Mutating a minibinder against a Comamonas ABC transporter

A surface that mixes greasy side chains, loop backbone and acidic groups poses a chemical problem: a binder has to cover the nonpolar parts while making up for any water it strips from the polar ones. Here that surface belongs to an ABC transporter from Comamonas, whose sequence below may represent just one domain, and the binder has 72 residues. Every structure and outcome that follows is a computational prediction, and none is a measurement.

Target sequence: MHKQHEHHVQPEMAWTDLWPVNAPARATGWSETLPPGLCVVVDDTGDEAARWMPVLAGHALPTHGQVRCAGVCSQEDPQAYTDQVYWHNPRQPLHDREMSAQQWLQTLASHWPNWSDADCRQHCEGFALQTHLSKPLWHLSTGSLRKLGLVAALCSGARLTLIEEPIAGLDSDGIHYLCQALDALEDRLADPAQPPRWVLVAHWEPLPHVLWDEVLAFPLLPEADSAPQAGPGDLHRQQNLLFDENP

Starting binder: GISITYLFWMGAKYVTTPEDFADLLKDLSKKHSSKEYEDFYDDNYETLKKLFKRMLEEHGLDTSIDFDEAVN

Structure prediction before any mutation:
């Protein structure tokens, strides 16, 4: 028997034979093993991310297959899996929040052990959010809320960060800054001295000015003439505040 | 349609030498309009150089090899 601490098991982000909906008879699901880094997952239809991301985030169970992040399988230990995942889903807005944007970021900073305050200040400046930080969340425009959510995603330090609709609601300056920030984040993800992390961005094409460590495409799910089926959907709505999902 | 940027990154998975890198860019330039290729190249110039250098390092190649000389 090998002593566990004398052999380094390479951490992984991987899934095997994955289906978020009922699989066709004898069909093989989606399998990937990702090295740490920045990955774009191309959504050709614009509809596939919504069906796949809840399963990758551990917020919905796959109908088939398994997903594992850094030694934790989502079906075997759902809480431990979701504790590793920051999921930026702008379809889940931060409505009805009286806390300020600054307070919201501080709450996340206290929750995520690897949160970067320095990055948070930098990204708030890059998205020009400084004058909005003292405002309650309900005062912020949709675009400012999306930028704020992106700041949190970029700063969380989560083992797995999932970003959907990265440029939705952003002006050209915001899109340009986001690409710059993702490229800078990739430098850290690629550093072998850093703890391994995975950042997956769902978009219709790879964003420019960004070095992508991996490019994937969401598989197209079975054709419409099949029997009606329920996808996993948004079983666990995420407000981008984990304590709303966790407590 | 399929964007030139997507095709580049899909092909980049298989690039292991400066010649592979140059061939990928040449293939893209032949399959797309001059404007589309020039826009892609100009928009991503610094990223392409960064990837080229990382490829050299990953494969134990001479890191002094110049990107512009290899691909132009």
């Amino acid at each position: 028997m090998h002593k566990q601490h004398e052999h380094h098991v390479q951490p992984e982000m991987a899934w095997t034979d994955l289906w978020p909906v009922n699989a066709p008879a004898r069909a093989t699901g989606w399998s990937e093993t990702l090295p740490p880094g920045l990955c774009v997952v191309v959504d050709d239809t614009g509809d596939e991310a919504a069906r796949w991301m809840p399963v990758l985030a551990g917020h919905a169970l796959p109908t088939h297959g398994q997903v594992r992040c850094a030694g934790v399988c989502s079906q075997e230990d759902p809480q431990a899996y979701t504790d590793q995942v920051y999921w930026h889903n702008p379809r889940q807005p931060l409505h009805d929040r009286e806390m300020s944007a600054q307070q919201w970021l501080q709450t996340l900073a206290s929750h995520w052990p690897n949160w970067s305050d320095a990055d948070c200040r930098q990204h708030c400046e890059g998205f020009a959010l400084q004058t909005h930080l003292s405002k309650p969340l309900w005062h912020l425009s949709t675009g400012s809320l999306r930028k704020l959510g992106l700041v949190a995603a970029l700063c969380s330090g989560a083992r797995l960060t999932l970003i959907e609709e990265p440029i939705a609601g952003l002006d050209s300056d915001g899109i340009h800054y986001l690409c710059q920030a993702l490229d800078a984040l990739e430098d850290r993800l690629a550093d072998p001295a850093q703890p391994p992390r995975w950042v997956l961005v769902a978009h219709w094409e790879p964003l420019p000015h960004v070095l992508w460590d991996e490019v994937l495409a969401f598989p197209l799910l079975p054709e419409a003439d099949s029997a009606p089926q329920a996808g996993p959907g948004d079983l666990h709505r995420q407000q981008n505040l984990l304590f709303d999902e966790n407590p | 349609g399929i964007s030139i940027t997507y095709l580049f990154w899909m092909g980049a998975k298989y690039v292991t030498t400066p010649e592979d890198f140059a061939d990928l860019l040449k293939d893209l330039s032949k399959k797309h309009s001059s404007k589309e290729y020039e826009d892609f190249y100009d928009d991503n110039y610094e990223t392409l150089k960064k990837l080229f250098k990382r490829m050299l390092e990953e494969h134990g190649l001479d890191t002094s090899i110049d990107f512009d000389e290899a691909v132009n």

In the starting model, the binder's first helix lies against the target's Val42, Pro206 and Val215. Its third helix runs past the target's His209 and Leu211 to an acidic patch formed by Asp183, Glu186, Asp187 and Asp213. Each step mutates the parent sequence, meaning the best binder so far, and is judged against it.

Q: True or false: with T5R, the binder is predicted to bind less well than the parent sequence.

A: True, and by a wide margin. The binder's Thr5, in the first helix, rests against the target's Pro206, but with arginine there, no reliable bound arrangement emerges. A long, charged side chain is probably hard to accommodate against this proline ring. Thr5 stays.

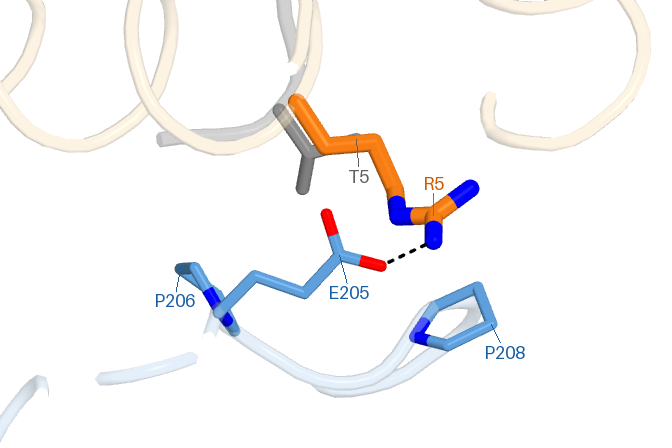
T5R near the target's Glu205, Pro206 and Pro208, with the old side chain in gray, the new one in orange and target residues in blue. Here and below, any dashes link polar atoms that lie close in one sampled model; a bond that most other predictions lack is treated as absent in the text.

Q: Would K13R+K50L make the binder better?

A: Probably not; it looks far worse, with no dependable model of the complex. In the parent, Lys13 of the first helix touches the target's Val215 and hydrogen-bonds to its backbone. Lys50 of the third helix forms salt bridges with the target's Asp183, Glu186 and Asp187 and leans on Leu211. Arginine keeps a positive charge while leucine removes one, so K50L is the likelier culprit, though the pair cannot be separated. Both lysines stay.

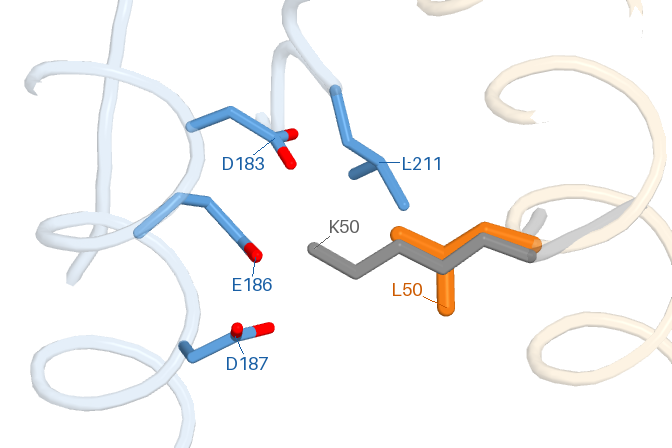
K50L, overlaid on the parent's pose, with the target's Asp183, Glu186, Asp187 and Leu211.

Q: How does L51M affect the predicted thermodynamic favourability of binding?

A: It goes down sharply. The binder's Leu51, in the third helix, sits against the target's Leu211, and the methionine variant cannot be placed on the target with confidence. Both side chains are nonpolar, which suggests that leucine's compact, branched shape matters as well as its greasiness. Leucine is retained.

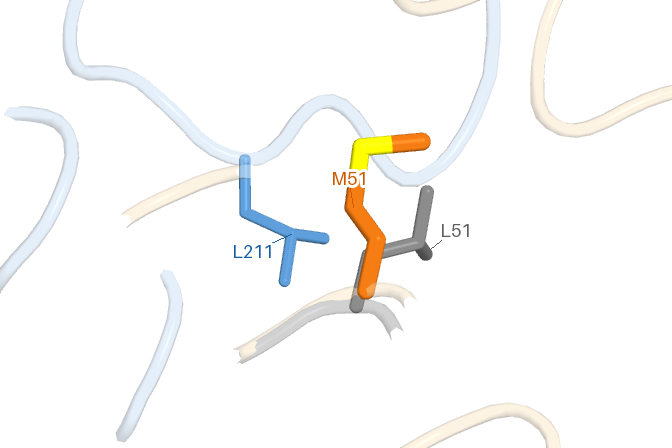
L51M, superposed on the parent's pose, beside the target's Leu211.

Q: Is W9Y an upgrade over the parent sequence for binding?

A: Yes, it is a predicted upgrade. Trp9, in the binder's first helix, lies against the target's Pro206, Leu211, Trp212 and Val215. Tyrosine keeps the contacts with Trp212 and Val215 and adds hydrogen bonds to the backbone of Val210 and Trp212. Satisfying that backbone with a hydroxyl seems to outweigh both the smaller ring and the loss of the hydrogen bond from the binder's Lys13 to Val215. W9Y joins the parent sequence.

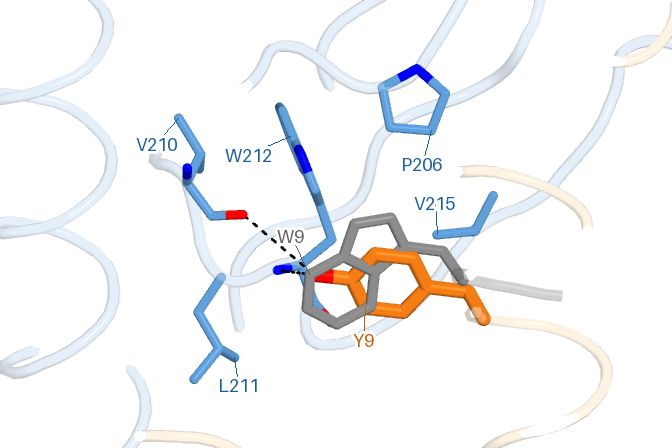
W9Y among the target's Pro206, Val210, Leu211, Trp212 and Val215.

Q: Does M10K+L51A reduce how well the binder holds onto the target?

A: Yes, the predicted hold is greatly reduced, and no convincing complex forms. In the parent, Met10 of the first helix covers the target's Val215, and Leu51 meets its Leu211. Lysine brings a charge to one nonpolar contact, while alanine may be too short to make the other. Either could be responsible, and neither is kept.

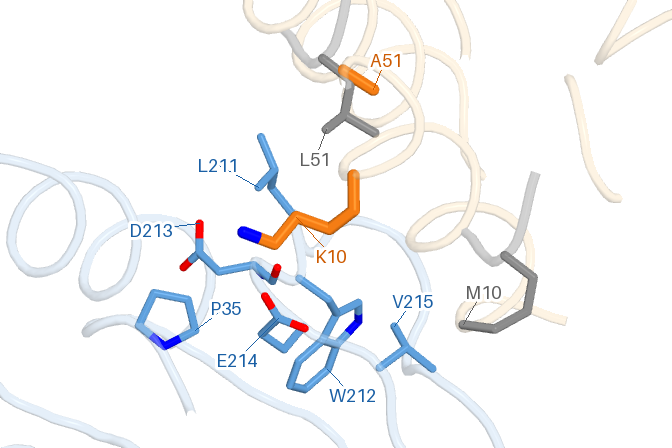
M10K+L51A, placed on the parent's pose, with target residues including Leu211, Asp213, Glu214 and Val215.

Q: True or false: with G1D+L51Y, the binder is expected to lose ground against the parent sequence.

A: True, it is predicted to bind much less well. Gly1, at the binder's tip, only grazes the target's Asp44, and aspartate makes no lasting contact. Tyr51 still meets the target's Leu211 and adds a hydrogen bond to the Trp212 backbone, but the binder shifts. Its Tyr9 gains contact with Pro206 and its Thr47 with His209, while Thr5 leaves Pro206, Tyr6 leaves Val215 and Tyr9 loses its bond to Trp212. The larger ring may displace the first helix, although G1D could contribute. The parent is unchanged.

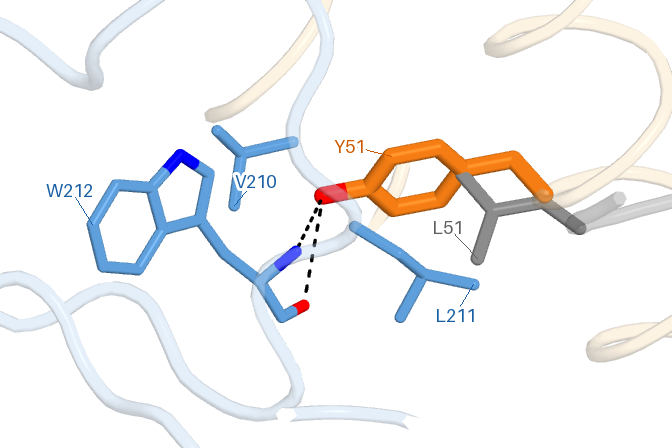
L51Y beside the target's Val210, Leu211 and Trp212.

Q: Would S3D+R54Q improve the binder?

A: Probably not; it looks much worse, and its position on the target becomes uncertain. Ser3, in the binder's opening loop, touches the target's Glu205, which could repel an aspartate. Arg54, in the third helix, forms salt bridges with the target's Glu186, Asp187 and Asp213, which neutral glutamine cannot do. Both mutations make the binder more negative near acidic groups, a plausible cause of the decline. Both are dropped.

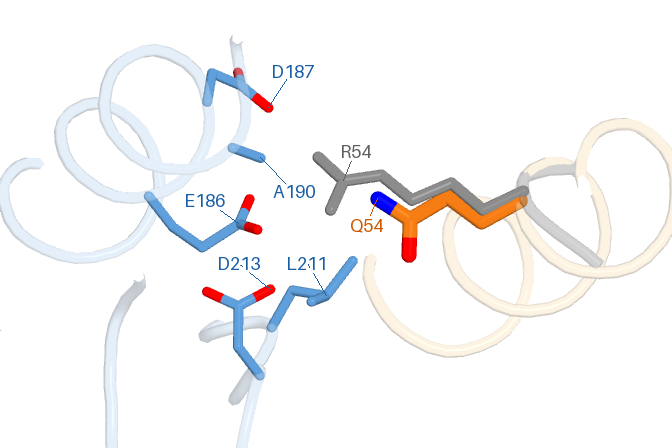
R54Q, overlaid on the parent's pose, with the target's Glu186, Asp187, Ala190, Leu211 and Asp213.

Q: What does D43S+L51F do to the computed favourability of binding?

A: It falls steeply. Asp43, in the binder's third helix, touches the target's Pro208 and hydrogen-bonds through its backbone to His209. Serine keeps a bond to His209 but loses the backbone-to-backbone link and the Pro208 contact. Phe51 still meets the target's Leu211. Elsewhere, the binder's Lys13 regains Val215 and Tyr9 touches Pro206, but Tyr9 loses its hydrogen bond to Trp212. That bond also vanishes in the Tyr51 variant, hinting that a ring at position 51 disturbs it. Neither mutation is tested alone or carried forward.

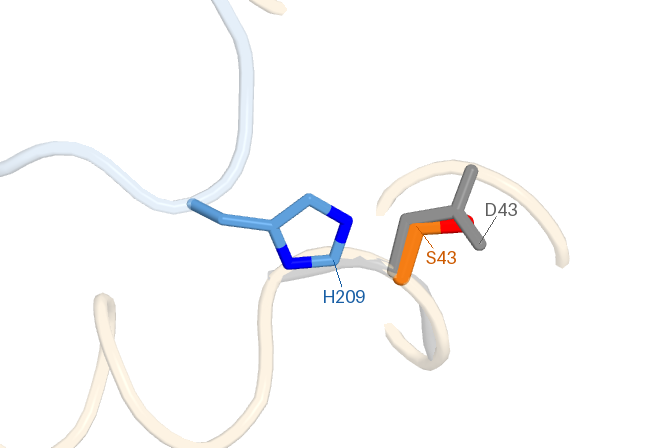
D43S beside the target's His209, with the old binder superposed on the new pose.

Q: Does Y9F+K50E count as an upgrade for binding?

A: No, it is a large predicted downgrade, with no trustworthy bound pose. Phenylalanine lacks the hydroxyl that the binder's Tyr9 offers to the backbone of the target's Val210 and Trp212. Glutamate puts a negative charge where Lys50 pairs with the target's Asp183 and Asp187. Either change could account for the result, and the parent stands.

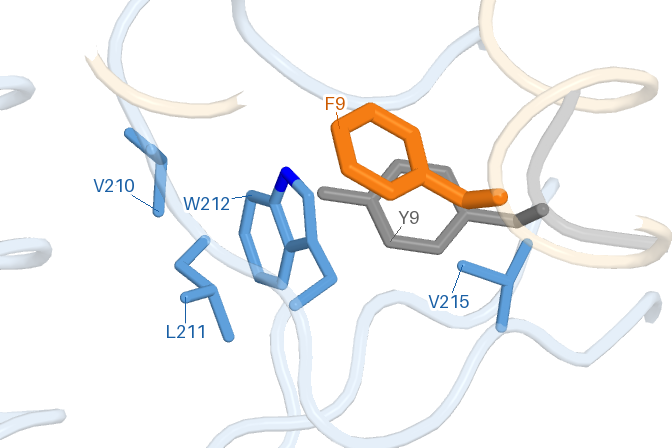
Y9F, placed on the parent's pose, near the target's Val210, Leu211, Trp212 and Val215.

Q: Does T5I+T47Y loosen the binder's hold on the target?

A: Yes, the modelled hold is far weaker, and the binder has no reliable placement. In the parent, Thr5 touches the target's Pro206, and Thr47 of the third helix touches its Leu211. Both replacements are bulkier, so crowding at either spot is a reasonable guess. Both threonines remain.

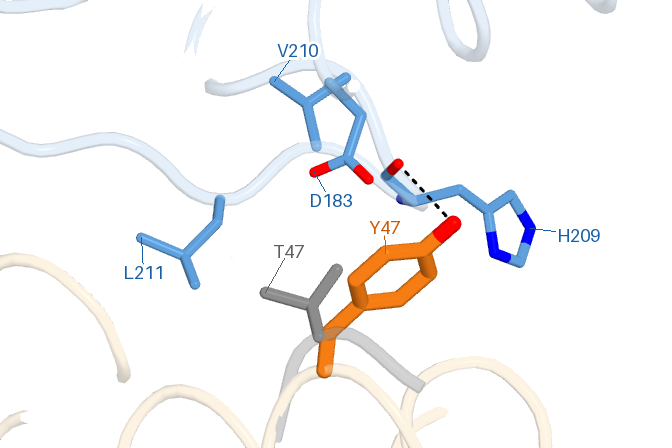
T47Y with the target's Asp183, His209, Val210 and Leu211.

Q: True or false: with L7Y, the binder no longer matches the parent sequence in predicted binding.

A: True, it falls far short and yields no credible complex. The binder's Leu7, in the first helix, makes no steady contact with the target, so the contacts do not explain this. Tyrosine may upset the binder's own packing. Leu7 stays.

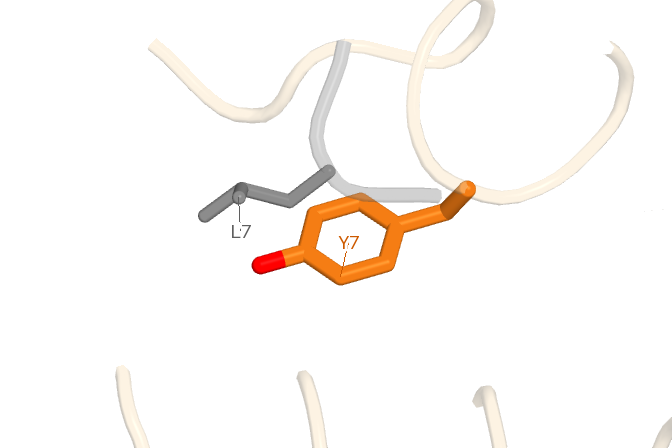
L7Y, overlaid on the parent's pose, with no target residue near enough to be drawn.

Q: Would Y9M give a better binder?

A: Probably not; it looks far worse, and the modelling settles on no firm pose. Methionine has neither the ring that the binder's Tyr9 sets against the target's Trp212 and Val215 nor the hydroxyl for the nearby backbone. Since the starting tryptophan does support a complex, aromatic bulk seems to matter here, with the hydroxyl an added benefit. Tyr9 is retained.

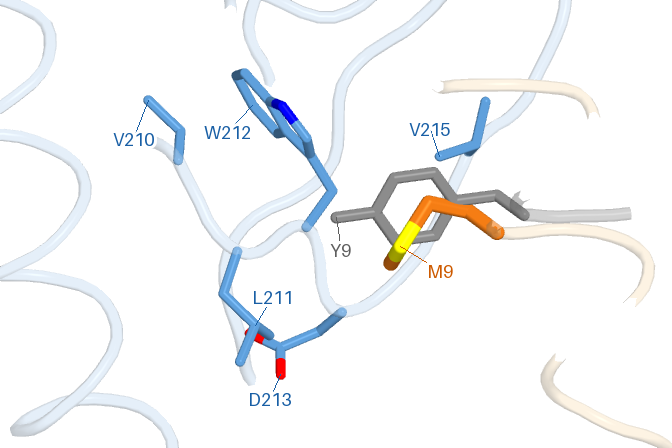
Y9M, superposed on the parent's pose, among the target's Val210, Leu211, Trp212, Asp213 and Val215.

Q: How is the predicted favourability of binding affected by T5S?

A: It is essentially unaffected. Serine, like threonine, rests on the target's Pro206, and the binder's Tyr9 now touches that proline too. Threonine's methyl group appears dispensable, in keeping with a position that suits small side chains. With no clear gain, the parent keeps Thr5.

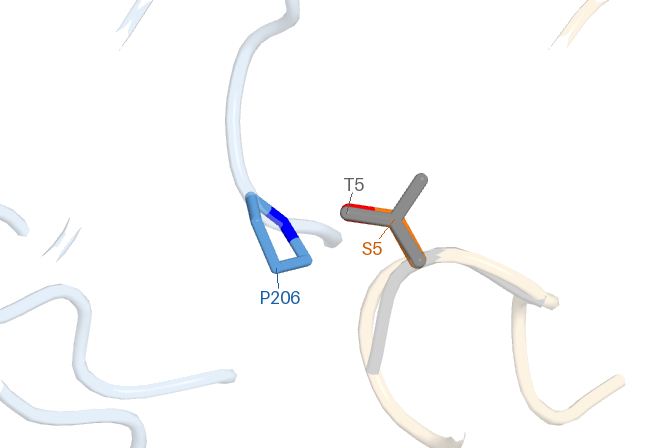
T5S beside the target's Pro206.

Q: Is D39K+T47A a step up from the parent sequence?

A: Yes, it is an upgrade in predicted binding. Position 39, in the binder's third helix, makes no steady target contact as aspartate or lysine, and Ala47 touches the target's Leu211 as threonine does. Hydrogen bonds are actually lost, from the binder's Tyr9 to the Val210 backbone and from its Asn44 to the His209 backbone, so the contacts do not explain the gain. Alanine may stabilize the helix, or the added positive charge may suit this acidic target. Both mutations enter the parent sequence.

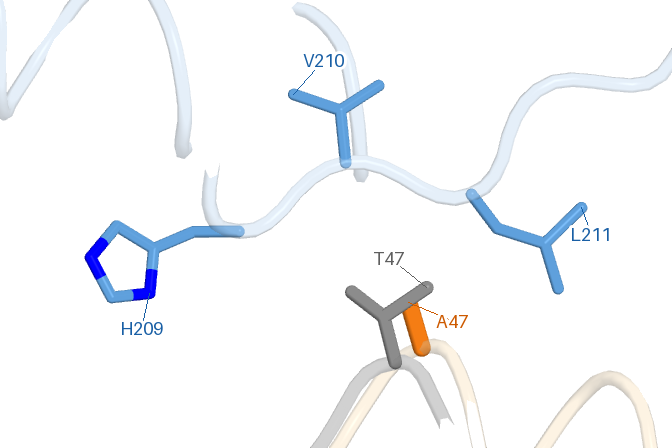
T47A near the target's His209, Val210 and Leu211.

Q: Does I2Y+M10I weaken the binder's grip on the target?

A: No, the predicted grip becomes firmer. Ile2, in the binder's opening loop, has no steady target contact, whereas Tyr2 lies against the target's Val42, Asp44 and Ala217. Ile10 only brushes Val215, which Met10 covers more fully. The binder's Tyr6 also reaches Ala217, Tyr9 recovers its hydrogen bond to Val210, and Lys13 forms a salt bridge with Glu214. The new aromatic contact is an appealing explanation, but neither mutation is tested alone. Both are kept.

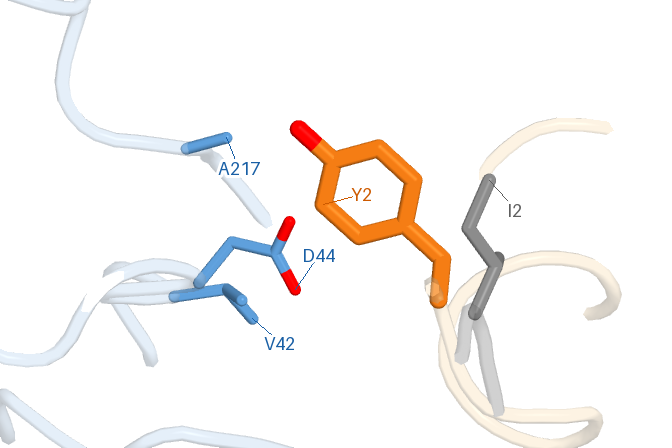
I2Y with the target's Val42, Asp44 and Ala217.

The best design overall carries I2Y+W9Y+M10I+D39K+T47A. It is predicted to bind far better than the starting binder, with a confidently modelled interface.

Final binder: GYSITYLFYIGAKYVTTPEDFADLLKDLSKKHSSKEYEKFYDDNYEALKKLFKRMLEEHGLDTSIDFDEAVN

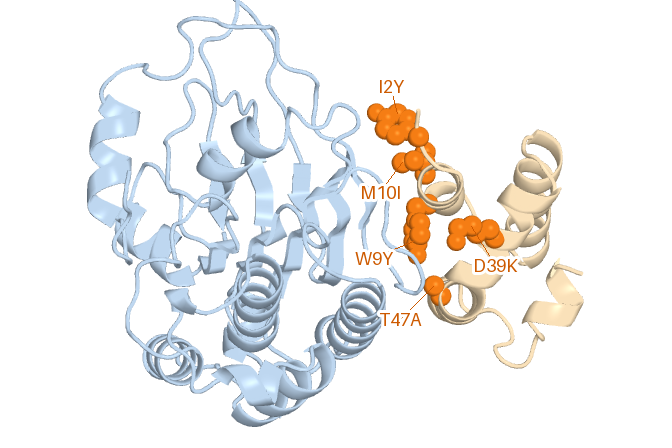
The whole final complex, with the target in pale blue, the binder in pale orange and the side chains that differ from the start as orange spheres.

On the side of the binder's first helix, the predictions favor aromatic rings over the target's nonpolar patch. Tyr2 and Tyr6 cover the target's Val42 and Ala217, with Tyr6 extending to Pro206 and Val215. Tyr9 is the best-supported choice, combining ring contact with hydrogen bonds to the backbone of the target's Val210 and Trp212. Binder position 5 suits a small threonine or serine against Pro206, and Lys13 supplies a positive partner for the target's Glu214.

Along the third helix, the predictions favor a small residue at position 47 and leucine at 51, both against the target's Leu211, with Asp43 lying beside Pro208 and His209. They also favor keeping Lys50 and Arg54 positive opposite the acidic patch, although those positions are only ever mutated alongside others.

The clearest things to avoid in the binder are arginine at 5, tyrosine at 7, and methionine at 9 or 51, each strongly disfavored on its own. Paired mutations also caution against a ring at 47 or 51, alanine at 51, lysine at 10, and new negative charge facing the target's acids.